# Refining an Antibody Fv Against a PA2169 Family Four-Helix Bundle

## The target and its site

The target is a PA2169 family protein from Acidipila sp. EB88, a compact four-helix bundle; the sequence used here may be only one domain of it.

Target sequence: MAENIDHEKVKATLSKLVDVLKDSHKGFTELGKHIKDEPTRLFFLKETQERANFAGELENELHRLGVADVHQSGMVSGTLHRAWGELKANLGGGDHALLATAEQGEDVAKKAYKLALEEHLPADIRDVLTRQQTHIVASHDRVRDLRDAKVSS

The site lies mostly on helices. One stretch, near the start of the chain, includes His7, Val10, Lys11 and Leu14. A second contributes Lys22, His25 and Lys26, and a third runs from Arg51 to Leu65. The loop from Gly66 to His71 follows, and Pro122, Asp124 and Ile125 complete the surface. It is a mixed surface: small residues such as Ala52, Ala55 and Gly56 sit among basic ones (Lys22, Arg64) and acidic ones (Glu57, Glu61, Asp69, Asp124).

The binder is an antibody Fv, a heavy and a light variable domain. Residues are numbered sequentially along each chain.

Starting binder, heavy and light chains: VH: QVQLVQSGAEVKETGESLNISCKVSGNSFYRYDISWVRQMPGNGLEWMGRIALYYNHTNYRPSFQGHVTISADKSTSTAYLQWRSLKASDTAMYYCAREDTSSSSSGYFNRGYDIWGQGTMVTVSS VL: EIVMTQSPLTLPVTPGAPASISCRSSQSLERKWWPARLDWYLQKPGQSPQLLIYLASIRASGVPDRFSGSGSGTDFTLKISRVEAEDVGVYYCMQALPLYDFGQGTRLEIK

Structure prediction before any mutation:
Amino acid sequence: MAENIDHEKVKATLSKLVDVLKDSHKGFTELGKHIKDEPTRLFFLKETQERANFAGELENELHRLGVADVHQSGMVSGTLHRAWGELKANLGGGDHALLATAEQGEDVAKKAYKLALEEHLPADIRDVLTRQQTHIVASHDRVRDLRDAKVSS
Amino acid sequence: QVQLVQSGAEVKETGESLNISCKVSGNSFYRYDISWVRQMPGNGLEWMGRIALYYNHTNYRPSFQGHVTISADKSTSTAYLQWRSLKASDTAMYYCAREDTSSSSSGYFNRGYDIWGQGTMVTVSS
Amino acid sequence: EIVMTQSPLTLPVTPGAPASISCRSSQSLERKWWPARLDWYLQKPGQSPQLLIYLASIRASGVPDRFSGSGSGTDFTLKISRVEAEDVGVYYCMQALPLYDFGQGTRLEIK
Repeated sequence: MAENIDHEKVKATLSKLVDVLKDSHKGFTELGKHIKDEPTRLFFLKETQERANFAGELENELHRLGVADVHQSGMVSGTLHRAWGELKANLGGGDHALLATAEQGEDVAKKAYKLALEEHLPADIRDVLTRQQTHIVASHDRVRDLRDAKVSS
Repeated sequence: QVQLVQSGAEVKETGESLNISCKVSGNSFYRYDISWVRQMPGNGLEWMGRIALYYNHTNYRPSFQGHVTISADKSTSTAYLQWRSLKASDTAMYYCAREDTSSSSSGYFNRGYDIWGQGTMVTVSS
Repeated sequence: EIVMTQSPLTLPVTPGAPASISCRSSQSLERKWWPARLDWYLQKPGQSPQLLIYLASIRASGVPDRFSGSGSGTDFTLKISRVEAEDVGVYYCMQALPLYDFGQGTRLEIK
């Protein structure tokens, strides 16, 4: 039983991941507008939805702990914002550059989830984060594979 | 089938303590959040506070903070609303309500107060 | 604390006619990703409240399709396309962010 849950730790951990997920959502949204390959663009659209859903799951738990709203993505965390910060410069670089940008953003998300799961968290929260992590790792690997398929060498 | 069954009506005097209960019948599952809602005679609904059973975490409307205590016993799936010292202005109907915060096929949002207790009338005389 | 203002406060309706109830919040309930956490409840005479609409527009299980909710930002509306006698009672809007605030209620009456 999670009788001695550190509520402030749970709030901090989930709030950080919501920021990460909102950055990913924004990143896939903006990059997806410029992806020319239709299967890749549809994949980005699906990831946009999945990141919003993941953020909603964590926001529900934050609401149950009395947190009104979480911060806009990337405004407080310079690392997460910087991961997608090259986005605008790469919009004209074709699908390979767009995929490289997405891979960098997803690598940050992977690392954020790994760190979050090193914390002592309630079992139900750990289960949610593990499921979300599994999807994010798979998404990252698919972005990498798609990027590598676009290499011109 | 989930029901919220509240304790019976109370007639009290100012300064007395009181503890009223809201039992979740039909299961002992911790996923629900329980809120208390006051309805003073002839008036509308007023949210008092909530306990998130899984976290054992309470949130209060500031005007009730310090005047009432919301708690729960997870082993009996029972939420409580307690006064240490009743005031005449505490005369009201008190409802408990459940918010099912688990996800559905359409998303992971709160689904409102979908189950309400029958109410507990508290009368406080000077 | 968010003040929720309903209008009208009393709504006499001829059976079979449509009805519309307004709920206005003192602050925007707009959420960037999700519908507003805005609920509608009906309290029939002598009964506990019952959920009609959540997330501004989603009908709760078992609620007839003559009830609909809409709105965003600060302005929300509950509509009943054809009022029936069983619809008599007091309607409340409520916001849930994260402390909850009810509107003052709208009493629907059959005239």

Every structure and every verdict on binding below was computed by structure prediction; none was measured. Each design was compared with the baseline, meaning the best design up to that point.

## Heavy Y54F + heavy T101R + light W33R

This design changed Tyr54 in CDR-H2, Thr101 in CDR-H3 and Trp33 in CDR-L1. Predicted binding was far weaker, and the baseline stayed as it was. In the baseline, heavy Tyr54 lay against target Pro122 and Asp124 and its side chain hydrogen-bonded to the backbone of Asp124. Heavy Thr101 rested on Arg64, and light Trp33 covered Lys22, His25, Ala52 and Ala55. With the mutations, the model could not place the binder reliably, so there were no new contacts to read. Two of the changes set an arginine beside a basic target residue, and repulsion between like charges may have contributed.

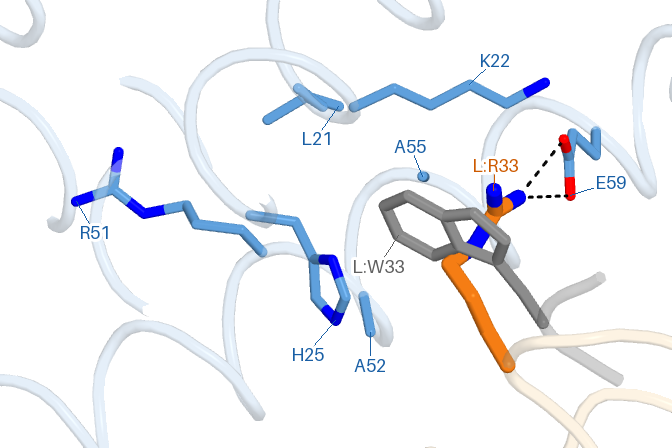
Light W33R with target residues Lys22, His25, Ala52, Ala55 and Glu59 among those drawn; the old side chain is gray, the new one orange and the target blue. Throughout, dashed lines are the polar contacts of just the one model drawn; the text goes by what most predictions agree on, which may be fewer bonds.

## Heavy Y54V + heavy T101P + light W34G

Here Tyr54 and Thr101 of the heavy chain were changed again, to valine and proline, and Trp34 of CDR-L1 became glycine. The combination is expected to hurt binding badly, and it was not carried forward. Light Trp34 had packed on target Ala52 and Gly56, next to the patch under Trp33. Once more the binder had no dependable placement. Glycine has no side chain with which to replace the tryptophan's broad surface, a likely part of the loss, though the three mutations were never separated.

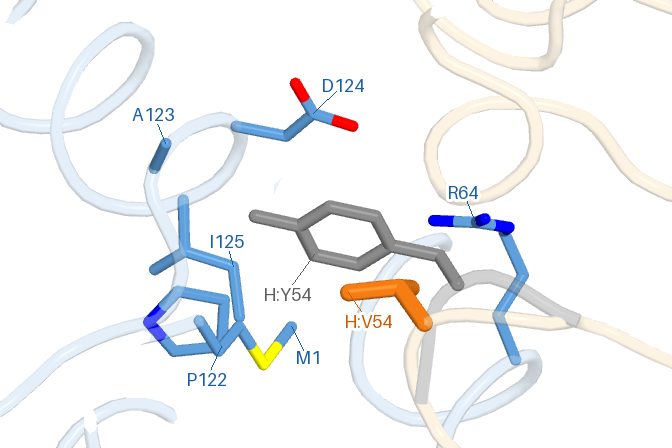
Heavy Y54V beside target residues Arg64, Pro122, Asp124 and Ile125.

## Heavy Y108Q + light W33Y + light Y100F

This design altered Tyr108 in CDR-H3, Trp33 in CDR-L1 and Tyr100 in CDR-L3. Its predicted binding was far weaker than the baseline's, which therefore stood. Heavy Tyr108 had packed on target Asn53 and Glu57, while its backbone hydrogen-bonded to Asn60. Light Tyr100 had both packed on His63 and hydrogen-bonded to it; phenylalanine lacks the hydroxyl for such a bond. No trustworthy pose emerged for the new design. Tyrosine at light 33 is aromatic like tryptophan, but it brings a polar hydroxyl toward a patch containing two alanines, which may have been unfavorable. Which mutation mattered most cannot be told.

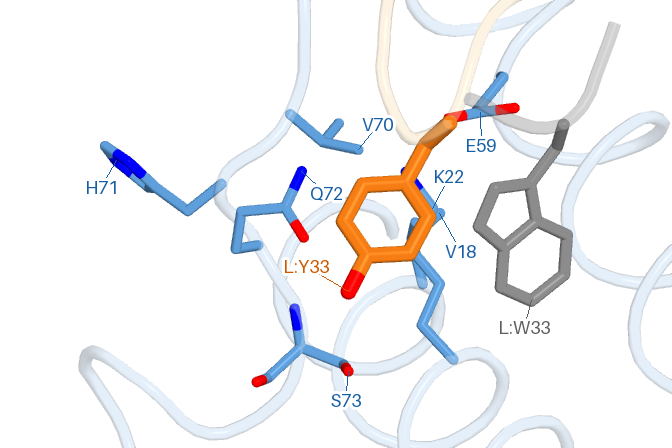
Light W33Y, laid onto the earlier design's pose, with target residues Lys22, Glu59, Val70 and His71 among those drawn.

## Heavy Y54I + heavy T101L

Both mutations were in the heavy chain, at the CDR-H2 and CDR-H3 positions already varied above. Predicted binding was stronger, and this design became the new baseline. Ile54 kept its packing on target Asp124 but gave up the hydrogen bond to that residue's backbone and the contact with Pro122. Neighboring heavy Tyr55 now packed on Pro122 instead. Leu101 still lay on Arg64, and heavy His57, itself unchanged, gained side-chain hydrogen bonds to His7 and to the backbone of Leu65. Leucine offers more nonpolar surface than threonine, which may have improved the packing on Arg64, but the pair was tested only together.

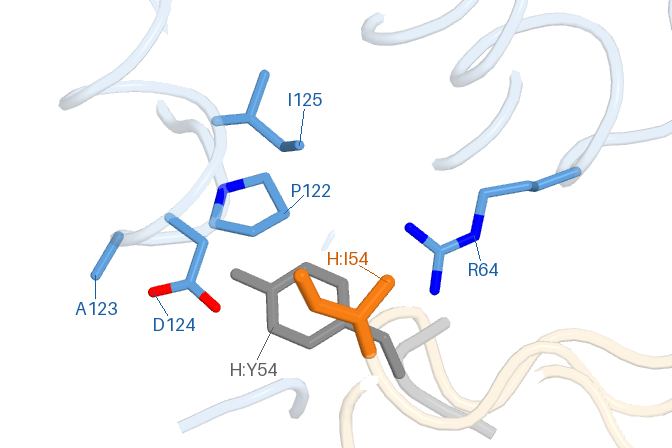
Heavy Y54I beside target residues Arg64, Pro122, Asp124 and Ile125.

## Heavy H57Y + light L97T

The next design replaced His57 in CDR-H2 with tyrosine and Leu97 in CDR-L3 with threonine. The change is expected to help, and both mutations were carried into the new baseline. Heavy Tyr57 stayed packed on target His7 and Leu65 and kept its hydrogen bond to the backbone of Leu65, losing only the one to His7. Light Thr97 rested on Val70 just as leucine had. Tyrosine's larger aromatic ring may have covered His7 and Leu65 more fully, although the contacts alone do not settle how the gain was shared.

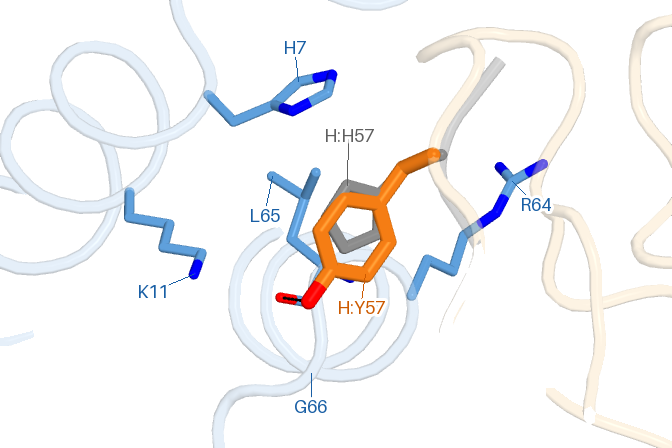
Heavy H57Y with target residues His7, Lys11, Arg64 and Leu65 among those drawn.

## Light P98A + light Y100W

Two CDR-L3 residues changed here, Pro98 to alanine and Tyr100 to tryptophan. Predicted binding was about the same, so the baseline was kept. Light Pro98 had packed on target Gly66, Val67 and Ala68; the smaller alanine only grazed Ala68 and Val70. Trp100 still packed on His63 but no longer hydrogen-bonded to it. Elsewhere, the backbones of light Ala96 and Thr97 formed hydrogen bonds to His63 and Asp69, while heavy Arg50 lost its bond to the backbone of His63. These gains and losses may have roughly offset one another.

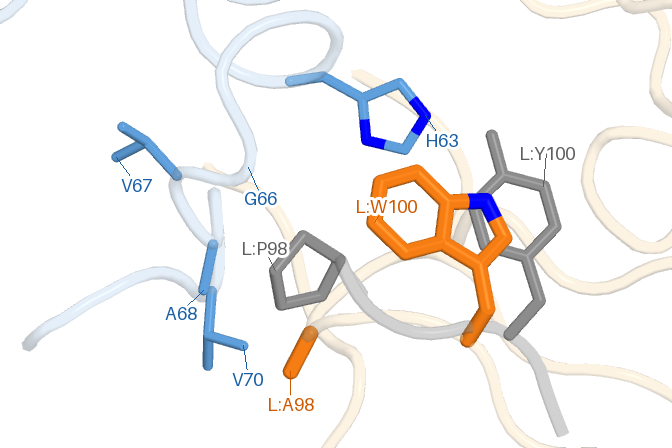
Light P98A and Y100W with target residues His63, Gly66, Val67, Ala68 and Val70.

## Heavy R50S + heavy Y57S + light P98T

This design put serine at heavy positions 50 and 57, both in CDR-H2, and threonine at light position 98 in CDR-L3. Predicted binding was far weaker; the baseline did not change. Heavy Arg50 had packed on target Arg64 and reached the backbone of His63 with a side-chain hydrogen bond, and heavy Tyr57 had packed on His7 and Leu65. The model found no placement it could support for the mutant. Serine is much smaller than either arginine or tyrosine, so lost surface in CDR-H2 is a plausible cause, with the share due to P98T unknown.

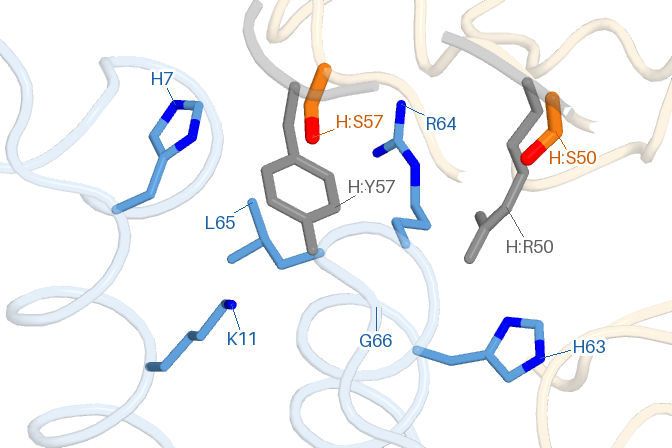
Heavy Y57S and R50S with target residues His7, His63, Arg64 and Leu65 among those drawn.

## Heavy S106G + heavy Y108R + light K32E

Two CDR-H3 residues, Ser106 and Tyr108, were changed along with Lys32 in CDR-L1. Predicted binding was stronger, and all three mutations entered the new baseline. By this stage neither heavy residue had a lasting contact with the target. Gly106 made none either, but the backbone of Arg108 hydrogen-bonded to target Asn60. Light Lys32 had sat against Lys22, and Glu32 packed there too while adding a salt bridge. Exchanging a like-charged pair for an opposite one is the clearest candidate for the gain. Heavy Tyr57 also picked up a hydrogen bond to Lys11, and heavy Asn59 one to the backbone of Arg64.

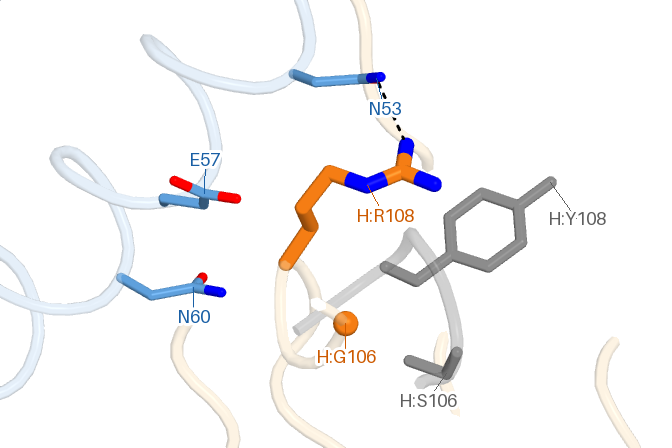
Heavy Y108R and S106G with target residues Asn53, Glu57 and Asn60, the old binder laid onto the new pose.

## Heavy S105A + light R37N

Ser105 in CDR-H3 became alanine, and Arg37 in CDR-L1 became asparagine. The design is expected to hurt binding, and the baseline remained in place. Position 105 merely skirted target Glu57 before and after. Light Arg37, by contrast, had hydrogen-bonded to Asn60, packed on His63 and formed a salt bridge with Asp69; Asn37 only brushed His63. Asparagine is shorter and uncharged, so it could not replace the salt bridge, which probably explains part of the loss. The newer bonds from heavy Tyr57 and Asn59 disappeared as well.

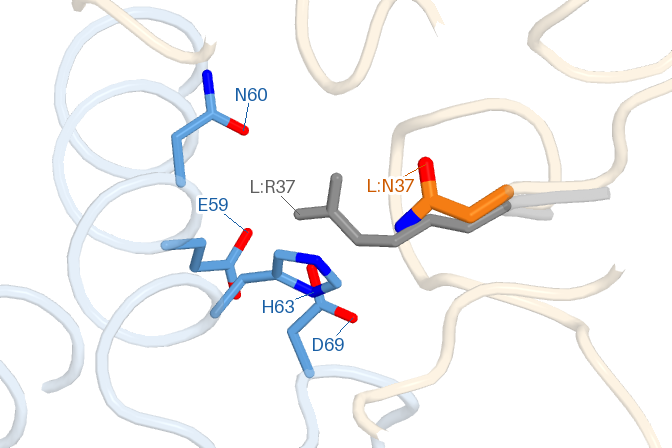
Light R37N with target residues Glu59, Asn60, His63 and Asp69.

## Light W33F + light A96S

Both mutations were in the light chain, one in CDR-L1 and one in CDR-L3. Predicted binding was essentially level with the baseline, which was retained. Phe33 kept packing on target Lys22, His25 and Ala52, losing only Ala55. Ser96 made a backbone hydrogen bond to His63, where alanine had only a glancing contact. Heavy Tyr57 and Asn59 lost their bonds to Lys11 and Arg64, while light Trp34 gained one to the backbone of Ala52. Phenylalanine is smaller than tryptophan but remains aromatic and nonpolar, which may be why the patch tolerated it.

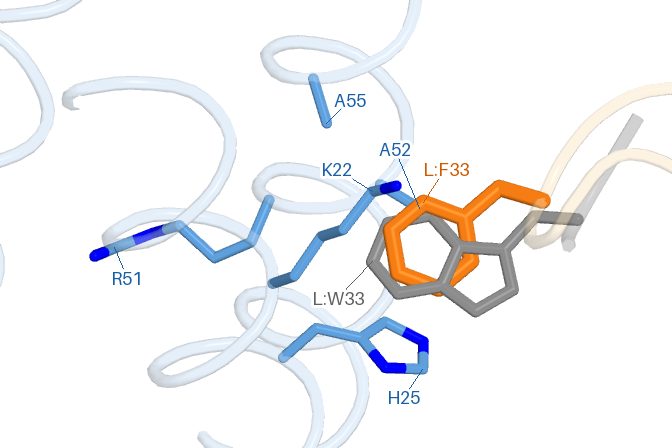
Light W33F with target residues Lys22, His25, Arg51, Ala52 and Ala55, from the design that also carried A96S.

## Heavy N56D + light W33F

Asn56 in CDR-H2 became aspartate, paired with the same phenylalanine at light 33. Predicted binding barely moved, and the baseline stood. Position 56 only skimmed target His7 with either residue. Phe33 this time held all four of the tryptophan's contacts: Lys22, His25, Ala52 and Ala55. Heavy Arg108 gained a salt bridge with Glu57, and the backbone of heavy Ser103 a hydrogen bond to Glu61. Why these additions brought no predicted gain is not evident from the contacts.

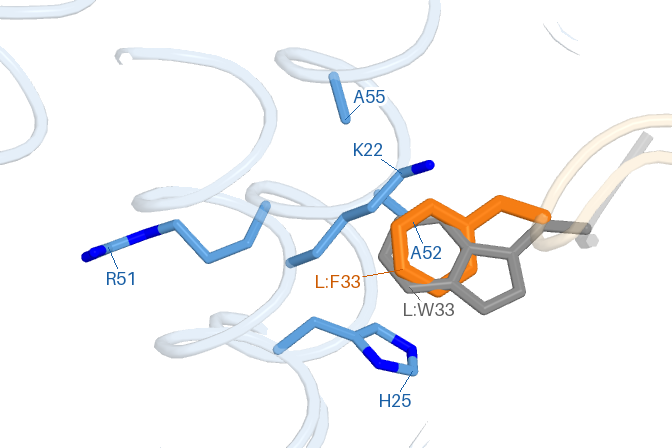
Light W33F with target residues Lys22, His25, Arg51, Ala52 and Ala55, from the design that also carried heavy N56D.

## Light W33T + light R37L

Two CDR-L1 residues were replaced, Trp33 by threonine and Arg37 by leucine. Predicted binding was far weaker, and the baseline was unchanged. Thr33 had only slight contact with target Lys22, His25 and Glu59, and Leu37 had no lasting contact at all, so the bond to Asn60 and the salt bridge with Asp69 were gone. Heavy Phe109 moved onto Asn53, Gly56 and Glu57 without making up the difference. The likely reason is a double loss, of aromatic surface at 33 and of positive charge at 37.

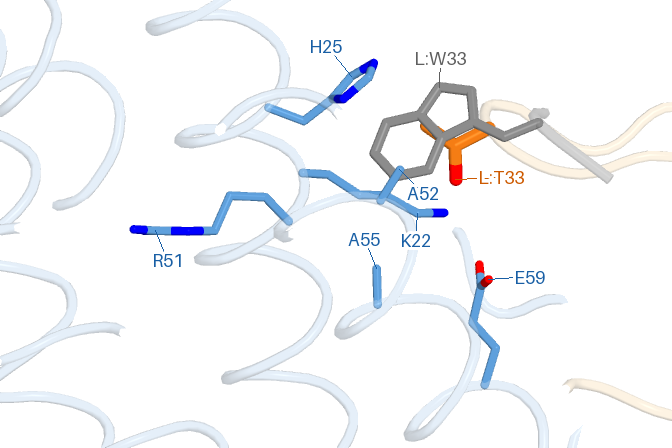
Light W33T with target residues Lys22, His25, Ala52, Ala55 and Glu59 among those drawn.

## Heavy N56S + heavy E99Q + light A96S

This design changed Asn56 in CDR-H2, Glu99 in CDR-H3 and Ala96 in CDR-L3. It is expected to hurt binding severely, and the baseline was kept. None of the three original residues had more than a slight contact with the target. Gln99 gained a hydrogen bond to target His63, yet the whole binder shifted. Heavy Asp33 lost its salt bridge with Arg64, and heavy Arg31 ended up close to that same arginine, an unfavorable pairing of like charges. The contacts show what was lost but not which mutation set off the shift.

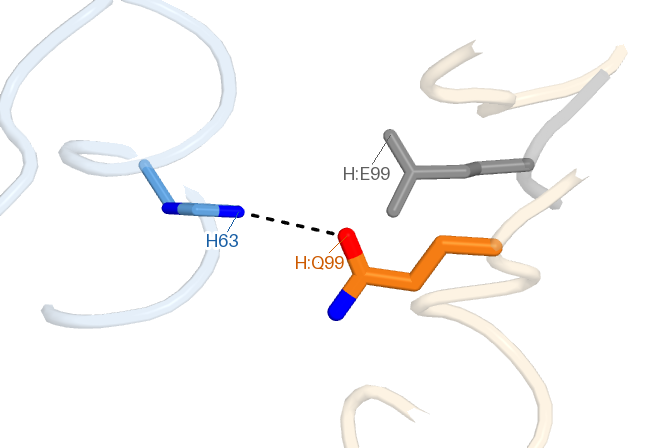
Heavy E99Q beside target residue His63.

## Heavy L53I + light W33F

Leu53 in CDR-H2 became isoleucine, again alongside phenylalanine at light 33. Predicted binding was much the same, and the baseline held. Heavy position 53 had no lasting target contact with either residue, and the two side chains are alike in size and polarity, so little change would be expected from it. Phe33 kept the contacts with target Lys22, His25, Ala52 and Ala55, and light Trp34 gained a hydrogen bond to the backbone of Ala52.

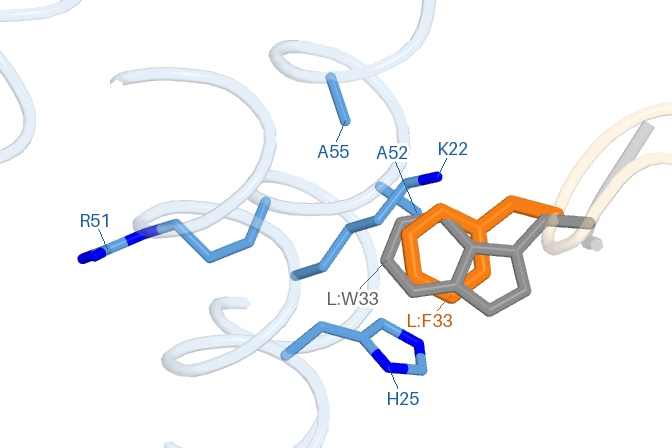
Light W33F with target residues Lys22, His25, Arg51, Ala52 and Ala55, from the design that also carried heavy L53I.

## Heavy R31K + light W33F

Arg31 in CDR-H1 became lysine, with light W33F present as well. Predicted binding did not change appreciably, so the baseline was not replaced. The backbone of heavy residue 31 hydrogen-bonded to target Arg64 in both designs, but the salt bridge from Arg31 to Asp124 was absent with lysine. Phe33 again matched the tryptophan's packing, and light Trp34 again bonded to the backbone of Ala52. Lysine preserves the positive charge, which may have softened the loss.

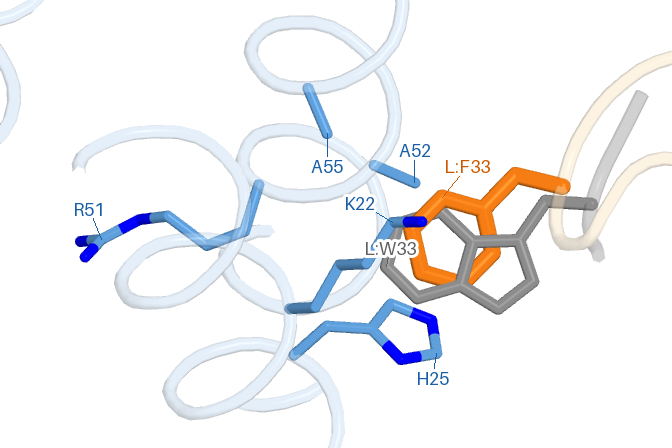
Light W33F with target residues Lys22, His25, Arg51, Ala52 and Ala55, from the design that also carried heavy R31K.

## The final design

The best design overall was the one that introduced heavy S106G, heavy Y108R and light K32E on top of heavy Y54I, T101L and H57Y and light L97T. Its predicted binding was far stronger than that of the starting binder.

Final binder, heavy and light chains: VH: QVQLVQSGAEVKETGESLNISCKVSGNSFYRYDISWVRQMPGNGLEWMGRIALIYNYTNYRPSFQGHVTISADKSTSTAYLQWRSLKASDTAMYYCAREDLSSSSGGRFNRGYDIWGQGTMVTVSS VL: EIVMTQSPLTLPVTPGAPASISCRSSQSLEREWWPARLDWYLQKPGQSPQLLIYLASIRASGVPDRFSGSGSGTDFTLKISRVEAEDVGVYYCMQATPLYDFGQGTRLEIK

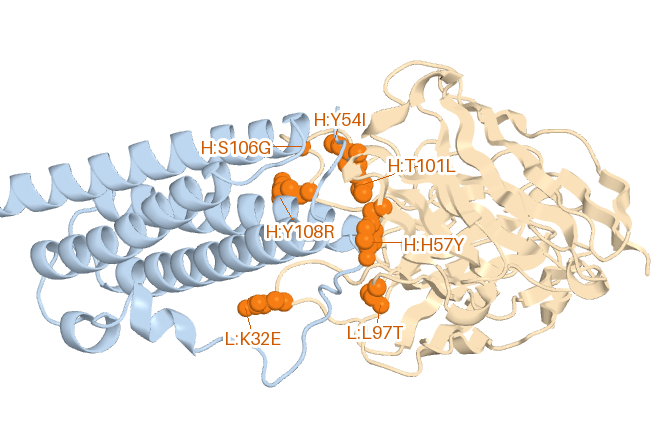
The whole final complex, with the target pale blue, the binder pale orange and the side chains that differ from the start shown as orange spheres.

## What this target wants from a binder

The predictions favor a large, nonpolar aromatic residue at light position 33, over Lys22, His25, Ala52 and Ala55. Phenylalanine matched tryptophan in every pairing tried, whereas arginine, tyrosine and threonine appeared only in designs that fell far behind, always with other mutations. Light Trp34 next door is best kept, though its replacement by glycine was also tested only in company.

Charge should complement the target. Glutamate at light 32 suits Lys22, and arginine at light 37 suits Asp69 and Asn60; both substitutes at 37 lost those contacts in weaker designs. Heavy Asp33 pairs with Arg64, and the one design that lost this salt bridge fared badly. New positive charge near Lys22 or Arg64 is a risk.

In CDR-H2, the predictions favor tyrosine at 57, over His7 and Leu65, and isoleucine at 54, near Asp124 and Ile125. Phenylalanine and valine at 54 were seen only in failing combinations, so they are unproven rather than excluded. Arginine at 50 is worth keeping, since serine there coincided with a collapse in predicted binding. In CDR-H3, leucine at 101 sits well on Arg64.

CDR-L3 looks more forgiving: alanine at 98 together with tryptophan at 100 cost nothing noticeable, although threonine at 98 and phenylalanine at 100 each appeared in much weaker designs. Finally, a residue without target contacts is not automatically free to change. Heavy L53I was harmless, but a group of three mutations at barely touching positions, E99Q among them, shifted the entire binder.